The target is the DNA/RNA-binding protein Alba-like domain-containing protein from Zygosaccharomyces.

Target sequence: MSTVEYRNNETGLQLSNYSECLKFIQEHVVPDMLTGSIPNHEMSYRKVTKNDSIRRMIDRLQSESTPTICVFSYGPHIQKMLSILEIYTKTMYKENKSVKLHQWNKLNWFVNKVESCNELIHTRRRVPILVVIIERDDDQQTSKVQLESKGFTRQS

Starting nanobody (VHH), numbered sequentially along the chain: QVQLQESGGGLVQAGGSLRLSCAASGTYSSIDIMGWYRQAPGKEREFVATIIGLRITDYADSVKGRFTISRDNAKNTVYLQMNSLKPEDTAVYYCAVSASGAENPDYFEDYWGQGTQVTVSS

This is the structural model for those sequences.
Amino acid sequence: MSTVEYRNNETGLQLSNYSECLKFIQEHVVPDMLTGSIPNHEMSYRKVTKNDSIRRMIDRLQSESTPTICVFSYGPHIQKMLSILEIYTKTMYKENKSVKLHQWNKLNWFVNKVESCNELIHTRRRVPILVVIIERDDDQQTSKVQLESKGFTRQS
Amino acid sequence: QVQLQESGGGLVQAGGSLRLSCAASGTYSSIDIMGWYRQAPGKEREFVATIIGLRITDYADSVKGRFTISRDNAKNTVYLQMNSLKPEDTAVYYCAVSASGAENPDYFEDYWGQGTQVTVSS
Repeated sequence: MSTVEYRNNETGLQLSNYSECLKFIQEHVVPDMLTGSIPNHEMSYRKVTKNDSIRRMIDRLQSESTPTICVFSYGPHIQKMLSILEIYTKTMYKENKSVKLHQWNKLNWFVNKVESCNELIHTRRRVPILVVIIERDDDQQTSKVQLESKGFTRQS
Repeated sequence: QVQLQESGGGLVQAGGSLRLSCAASGTYSSIDIMGWYRQAPGKEREFVATIIGLRITDYADSVKGRFTISRDNAKNTVYLQMNSLKPEDTAVYYCAVSASGAENPDYFEDYWGQGTQVTVSS
């Protein structure tokens, strides 16, 4: 029996249910991390799973009309996310060398508790949640102050 | 499966610098998250810095601008460059690796070093 927790509260999630976990991250984890720093209508959200097509995701990221994109994933899906972000950044820069992309990172964690039938044995495993904010606009001064105050680390 | 060997701790005066190293050996089957945590006497272990893959980094607010995490994939070693050290940085520093397991890819397994003492005198 396993129990997934966030901030010491049971979530009712199963880690293998990618859509439910990613929905939870978008609805609860990202808002906690941002606390109103960027209005929702100025931000697009992109969930990533290990099963996503890199090409299709690059196309979606390039077609976003909002100045800010929040890309996020958890656990085993993070590798695909890193690949997508690297290719996206290189593609945008290659197409327009004067483009300004600013990337902000922050880790968070689920905790997975695994209980055995033997009540003397249980394990806790952390499951990483990676949230990346990409800004594609010239007005990065305001977002920089807000994101740094929320603990995000500037990548670029 | 992953073994961690830490080095570089010691005694330093306030305002000084230290560089911690952590060599990881063993099997890497997927993405790993390497980092540093610290524990001061009487306090809970706290996050210091992580590096995800080669380039994505994250830092605790208390060390931003003073500490830099980096990684040398050729040696599979993570470093923590600590500058402008303060007495409140005094702690045992632990290297940590979180790596996705081949048998259970939905879970990351945590591996910890034995810790290295950093003492910053006033």

All structures and binding changes described here come from computational prediction, not measurement.

## Round 1: positions 56, 108 and 110

The binder first receives p.Ile56Asn + p.Phe108Ser + p.Asp110Val. In the starting design, the initial reference, Ile56 (CDR2) rests against target Asn105. In CDR3, Phe108 lies against target Gly75, Pro76 and Pro128, and Asp110 forms a salt bridge with Arg126.

The modelled interaction gets much weaker, and the variant is discarded. It cannot be placed reliably on the target. Losing hydrophobic bulk and a charge pair together may be responsible, but the effects cannot be separated.

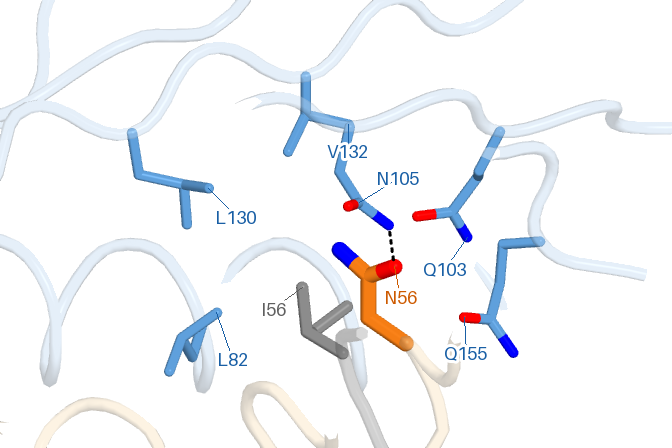
The p.Ile56Asn site near target Asn105 and Leu130, with the old side chain gray, the new one orange and target residues blue. Dashes in these pictures mark polar contacts in a single prediction; some don't hold up in repeat predictions, and the text doesn't count them.

## Round 2: position 58

The replacement p.Asp58Met alters a CDR2 residue that hydrogen-bonds to target Thr153 and the backbone of Leu107.

It is predicted to be helpful, and the variant becomes the reference. Methionine lies along target Asn105, Lys106, Leu107 and Thr153. Binder Ile33 gains contact with target Leu107, and Ile52 and Ile56 with Leu82, while binder Tyr107 leaves Leu15. In this pose, broader nonpolar packing apparently outweighs the lost hydrogen bonds.

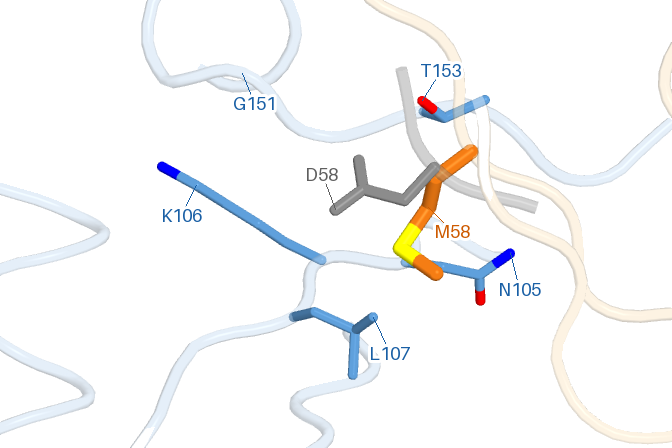
The p.Asp58Met site with target Asn105, Lys106, Leu107 and Thr153.

## Round 3: position 59

Binder Tyr59, also in CDR2, hydrogen-bonds through its backbone to target Thr153 and now undergoes p.Tyr59Asp.

Predicted affinity is essentially unchanged, so the reference stays. Aspartate keeps the same bond, which probably explains why the ring is dispensable.

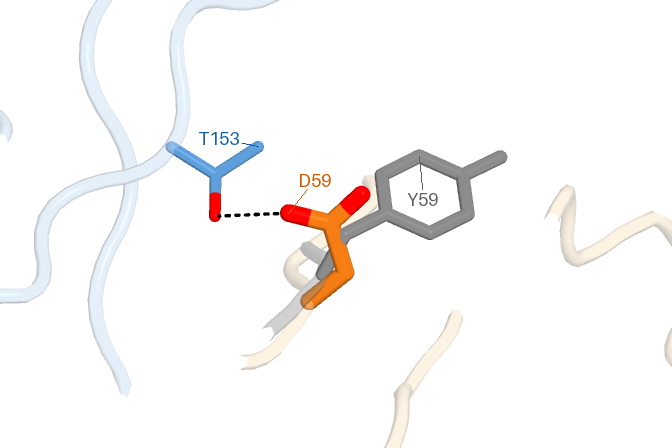
The p.Tyr59Asp site beside target Thr153.

## Round 4: position 55

Next comes p.Arg55Tyr in CDR2. The arginine pairs with target Glu86, sits near the like charge of Lys90 and makes a backbone hydrogen bond to Gln155.

The replacement is predicted to be harmless but is not adopted. Tyrosine retains the Gln155 bond, leans on Glu86 and hydrogen-bonds to the backbone of target Leu82. These contacts, with relief from charge repulsion, may offset the lost salt bridge.

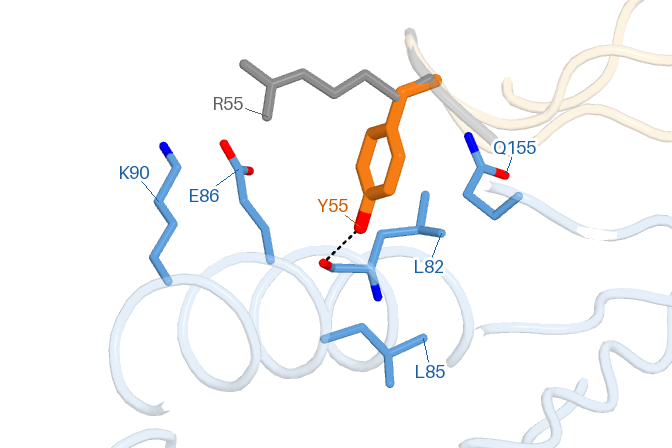
The p.Arg55Tyr site with target Leu82, Glu86, Lys90 and Gln155.

## Round 5: position 58

With p.Met58Asn, a short polar amide replaces the methionine spanning target Asn105, Lys106, Leu107 and Thr153.

This is expected to reduce affinity, and Met58 is retained. Asparagine touches and hydrogen-bonds to Thr153 but loses the other contacts. As in round 2, covering the target strand seems more valuable in this pose than polar bonding.

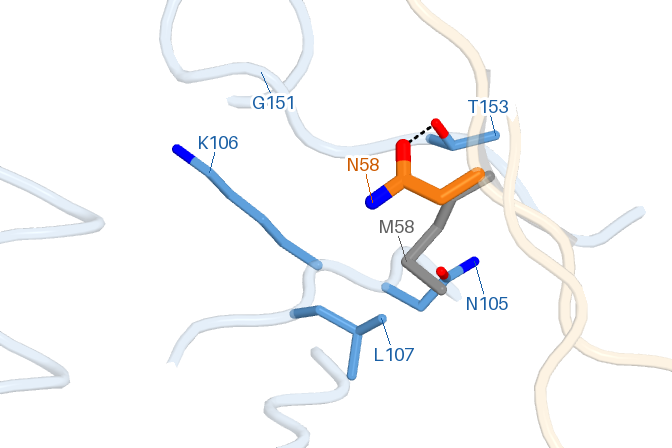
The p.Met58Asn site with target Asn105, Leu107 and Thr153.

## Round 6: positions 58, 109 and 110

The combination p.Met58Asp + p.Glu109Phe + p.Asp110Tyr changes the same methionine and two CDR3 acids. Binder Glu109 forms a salt bridge with target Arg125, and Asp110 with Arg126.

Predicted binding falls sharply, leaving the reference in place. No dependable binding mode emerges. Removing both acids opposite the arginines while giving up the methionine's packing is a plausible cause, though no single replacement can be blamed.

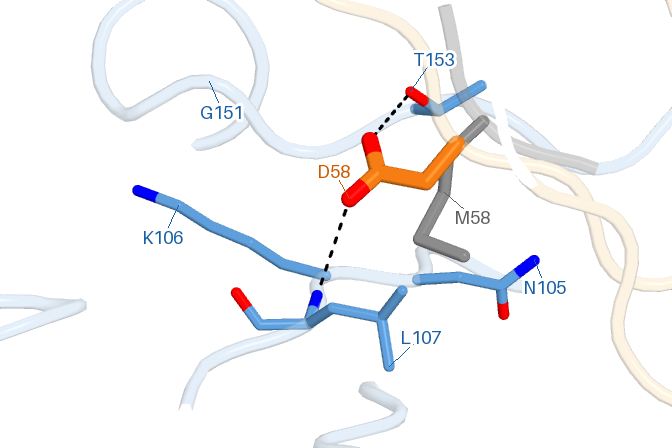
The p.Met58Asp site with target Asn105, Lys106, Leu107 and Thr153.

## Round 7: position 57

In CDR2, p.Thr57Val replaces a residue that only grazes target Asn105, Thr153 and Gln155.

The modelled interaction holds steady, and threonine is kept. Valine makes backbone hydrogen bonds to Asn105 and Gln155, but the contacts do not explain why these bring no gain.

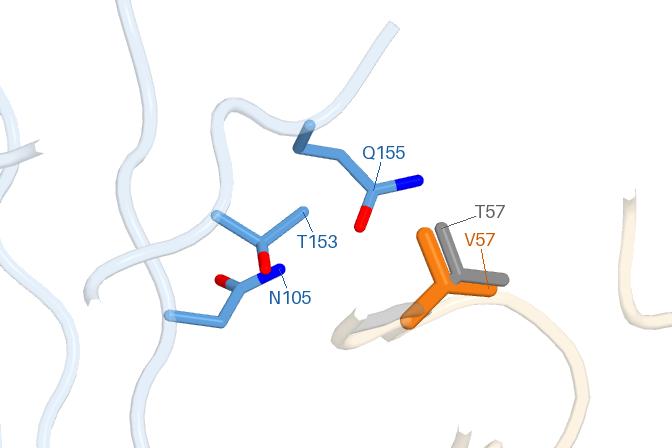
The p.Thr57Val site with target Asn105, Thr153 and Gln155.

## Round 8: position 57

The same lightly engaged binder threonine loses its methyl group in p.Thr57Ser.

The predicted effect is neutral, and the reference stands. Serine skims the same target residues. Together with the valine result, this suggests that neither the methyl nor the hydroxyl contributes much.

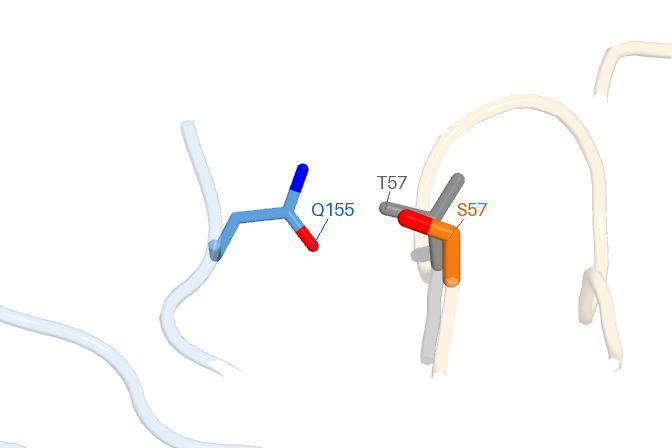
The p.Thr57Ser site near target Gln155.

## Round 9: positions 32, 52 and 59

This round introduces p.Asp32His + p.Ile52Met + p.Tyr59Trp. Binder Asp32 (CDR1) touches and hydrogen-bonds to target Gln79, Ile52 (CDR2) meets Leu82, Leu107 and Leu130, and the Tyr59 backbone bonds to Thr153.

The set is predicted to be harmful and is dropped. His32 scarcely reaches Gln79, and Met52 loses Leu82. Trp59 keeps the backbone bond and adds packing against Thr153, while binder Lys64 gains a salt bridge to target Glu148. The loosened hold on the helix bearing Gln79 and Leu82 may outweigh these additions.

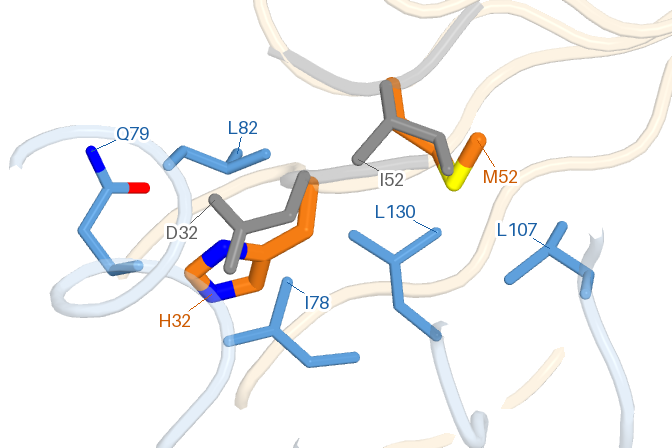
The p.Ile52Met and p.Asp32His sites with target Gln79, Leu82, Leu107 and Leu130.

## Round 10: position 59

Binder Tyr59, with its backbone bond to target Thr153, is now changed alone by p.Tyr59Ser.

No appreciable change in affinity is expected, and tyrosine remains. The bond survives with serine, as with aspartate and tryptophan, suggesting that this position contributes mainly through its main chain.

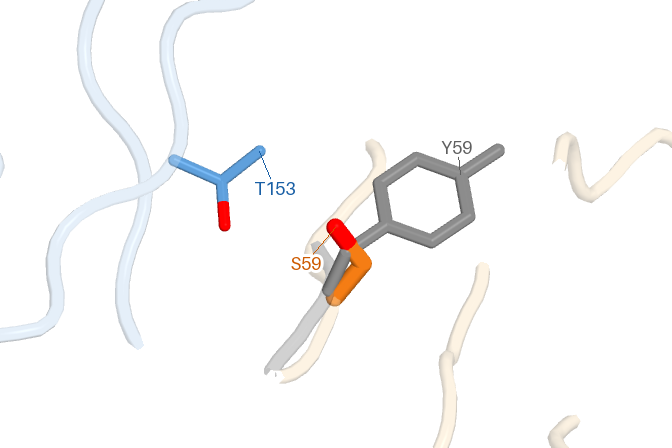
The p.Tyr59Ser site beside target Thr153.

## Round 11: position 100

The replacement p.Ser100Pro concerns a CDR3 residue with no persistent contact with the target.

The modelled interaction gets stronger, making this variant the reference. Proline also lacks a stable contact, so direct interactions do not explain the gain. Its ring restricts the backbone and may hold the loop in a favorable shape.

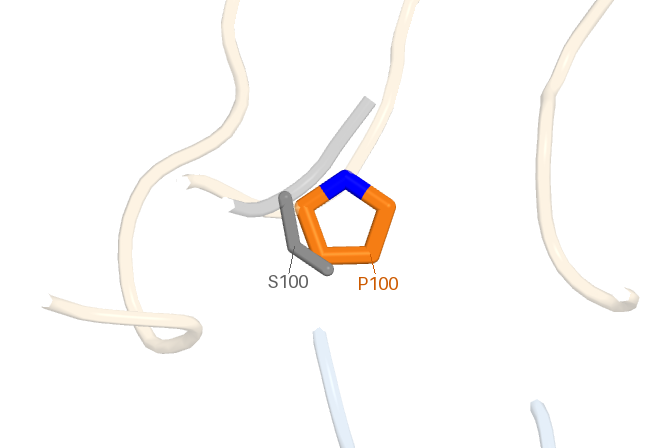
The p.Ser100Pro site, with no target residue close enough to be drawn.

## Round 12: position 105

Further along CDR3, p.Pro105Glu replaces a proline in marginal contact with target Pro76.

The change is predicted to be harmless, without displacing the reference. Glutamate meets Pro76 and forms a salt bridge with target Lys50, while binder Ser98 gains contact with target Trp109. The cost of desolvating the charges or freeing the loop may cancel these gains.

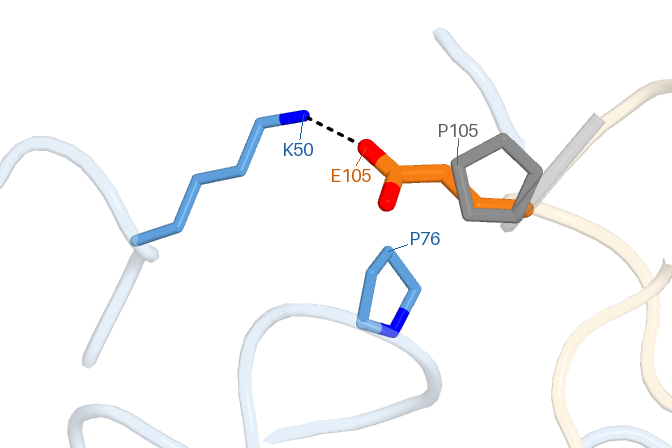
The p.Pro105Glu site with target Lys50 and Pro76.

## Round 13: positions 58, 108 and 110

Here the binder receives p.Met58Asp + p.Phe108Leu + p.Asp110Tyr. Met58 covers target Asn105 to Leu107 and Thr153, Phe108 contacts Gly75 and Pro128, and Asp110 pairs with Arg126.

The combination is expected to enhance affinity and becomes the reference. The binder shifts on the target. Asp58 now touches target Leu107 and hydrogen-bonds to Trp109, Leu108 sits against Gly75 and Pro76, and Tyr110 lies along Arg125 and bonds to the Arg126 backbone. In the framework, Phe47 gains contact with target Trp109, and Tyr37 exchanges its hydrogen bond to Arg126 for packing. Binder Asp32 gains packing with Gln79, while Ile52 loses Leu130 and Arg55 loses its bond to Gln155.

Two of these replacements also appear in round 6, so their value seems to depend on context: this variant keeps Glu109 and carries Pro100 and Leu108. The shifted pose may suit aspartate at position 58 by offering a different partner, but no replacement can be credited alone.

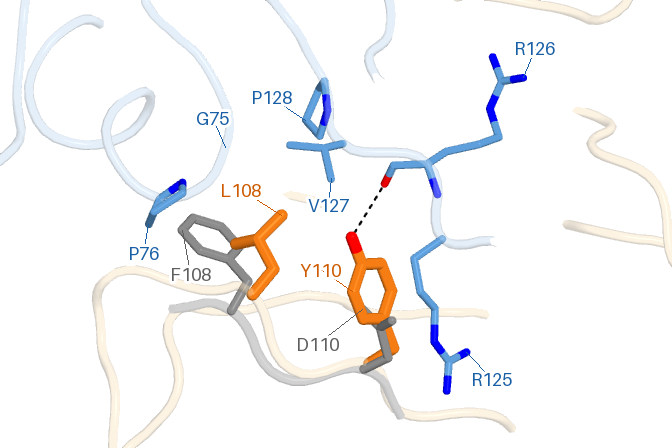
The p.Phe108Leu and p.Asp110Tyr sites with target Gly75, Pro76, Arg125 and Arg126, the old binder overlaid on the new pose.

## Round 14: positions 58, 106 and 107

The next variant carries p.Asp58His + p.Asp106Gly + p.Tyr107Phe. Binder Asp58 engages target Leu107 and Trp109. In CDR3, Asp106 touches target Ser16 and pairs with Lys50, while Tyr107 contacts Leu15 and Ser16, hydrogen-bonding to the latter.

A large loss of affinity is predicted, and the reference is kept. The pose moves again. His58 contacts target Lys106 and Leu107 and bonds to the backbones of Leu107 and Gly151. Gly106 merely brushes Pro76, and Phe107 touches Leu15, Ser16 and Pro76 without a hydrogen bond. Binder Phe47 leaves target Trp109 and Arg126. Despite new contacts from binder Ile33 and Thr50 to target Leu107, losing the CDR3 polar links and the hold on Trp109 probably dominates.

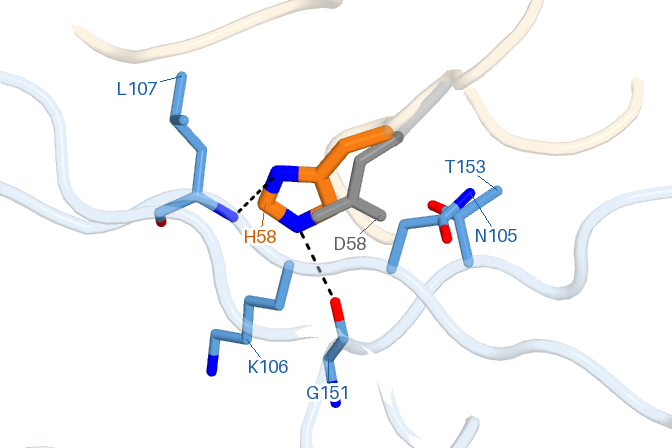
The p.Asp58His site with target Lys106, Leu107 and Gly151, the old binder overlaid on the new pose.

## Round 15: positions 32, 52 and 106

In p.Asp32Thr + p.Ile52Val + p.Asp106Leu, the binder residues replaced are Asp32, against target Gln79; Ile52, among Ile78, Leu107 and Pro128; and Asp106, which meets Ser16 and pairs with Lys50.

The modelled interaction becomes far weaker, so none is carried forward. Thr32 hydrogen-bonds to Gln79, the shorter Val52 reaches only Leu107, and Leu106 touches Ser16 and Lys50 without a salt bridge. Reduced hydrophobic filling and the missing charge pair may both contribute.

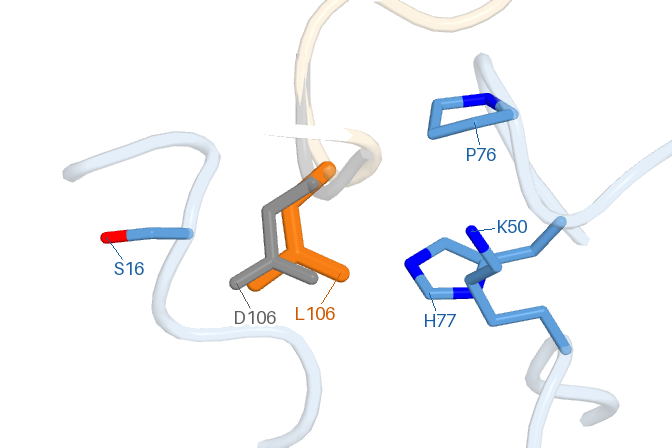
The p.Asp106Leu site with target Ser16, Lys50 and Pro76.

## What the target favors

The best design is that of round 13, with a confidently modelled interface and much stronger predicted binding than the start. Since position 58 returns to aspartate, its net change is p.Ser100Pro + p.Phe108Leu + p.Asp110Tyr.

Final sequence: QVQLQESGGGLVQAGGSLRLSCAASGTYSSIDIMGWYRQAPGKEREFVATIIGLRITDYADSVKGRFTISRDNAKNTVYLQMNSLKPEDTAVYYCAVSAPGAENPDYLEYYWGQGTQVTVSS

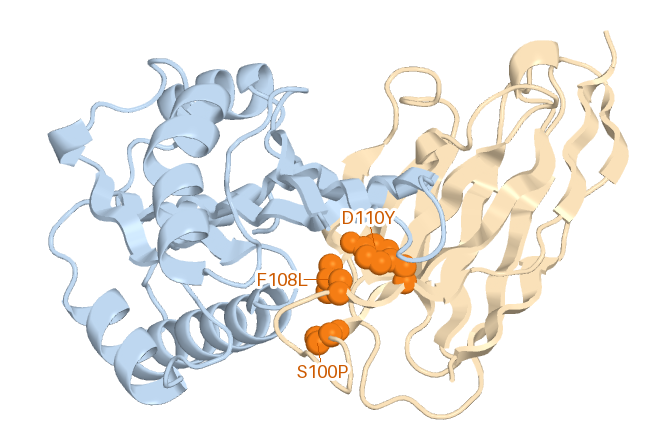
The final complex, with the target pale blue, the binder pale orange and side chains that differ from the start as orange spheres.

The predictions favor hydrophobic CDR2 side chains over target Leu107, with Ile52 also reaching Ile78 and Pro128, and Ile56 reaching Asn105 and Leu130. Framework aromatics Tyr37 and Phe47 cover Arg126, with Phe47 also meeting Trp109, and binder Ser30 and Asp32 engage Gln79. The preference at position 58 appears to depend on pose: methionine in the original one, while the shifted one accommodates aspartate bonded to Trp109.

In CDR3, they favor proline at position 100, which ends up against target Pro76, and a hydrophobic residue at 108 over Gly75 and Pro76. The preferred design also has an acid at 106 facing Lys50, and tyrosines at 107 and 110 that combine packing with hydrogen bonds to Ser16 and the Arg126 backbone.

Binder positions 55, 57, 59 and 105 tolerate the single replacements tried, with no predicted benefit. Changes best avoided are asparagine at 58, replacing Ile52 or Asp106, placing small polar residues at 56 and 108, and removing the acids at 109 and 110 together, although all but the first are tested only in combinations.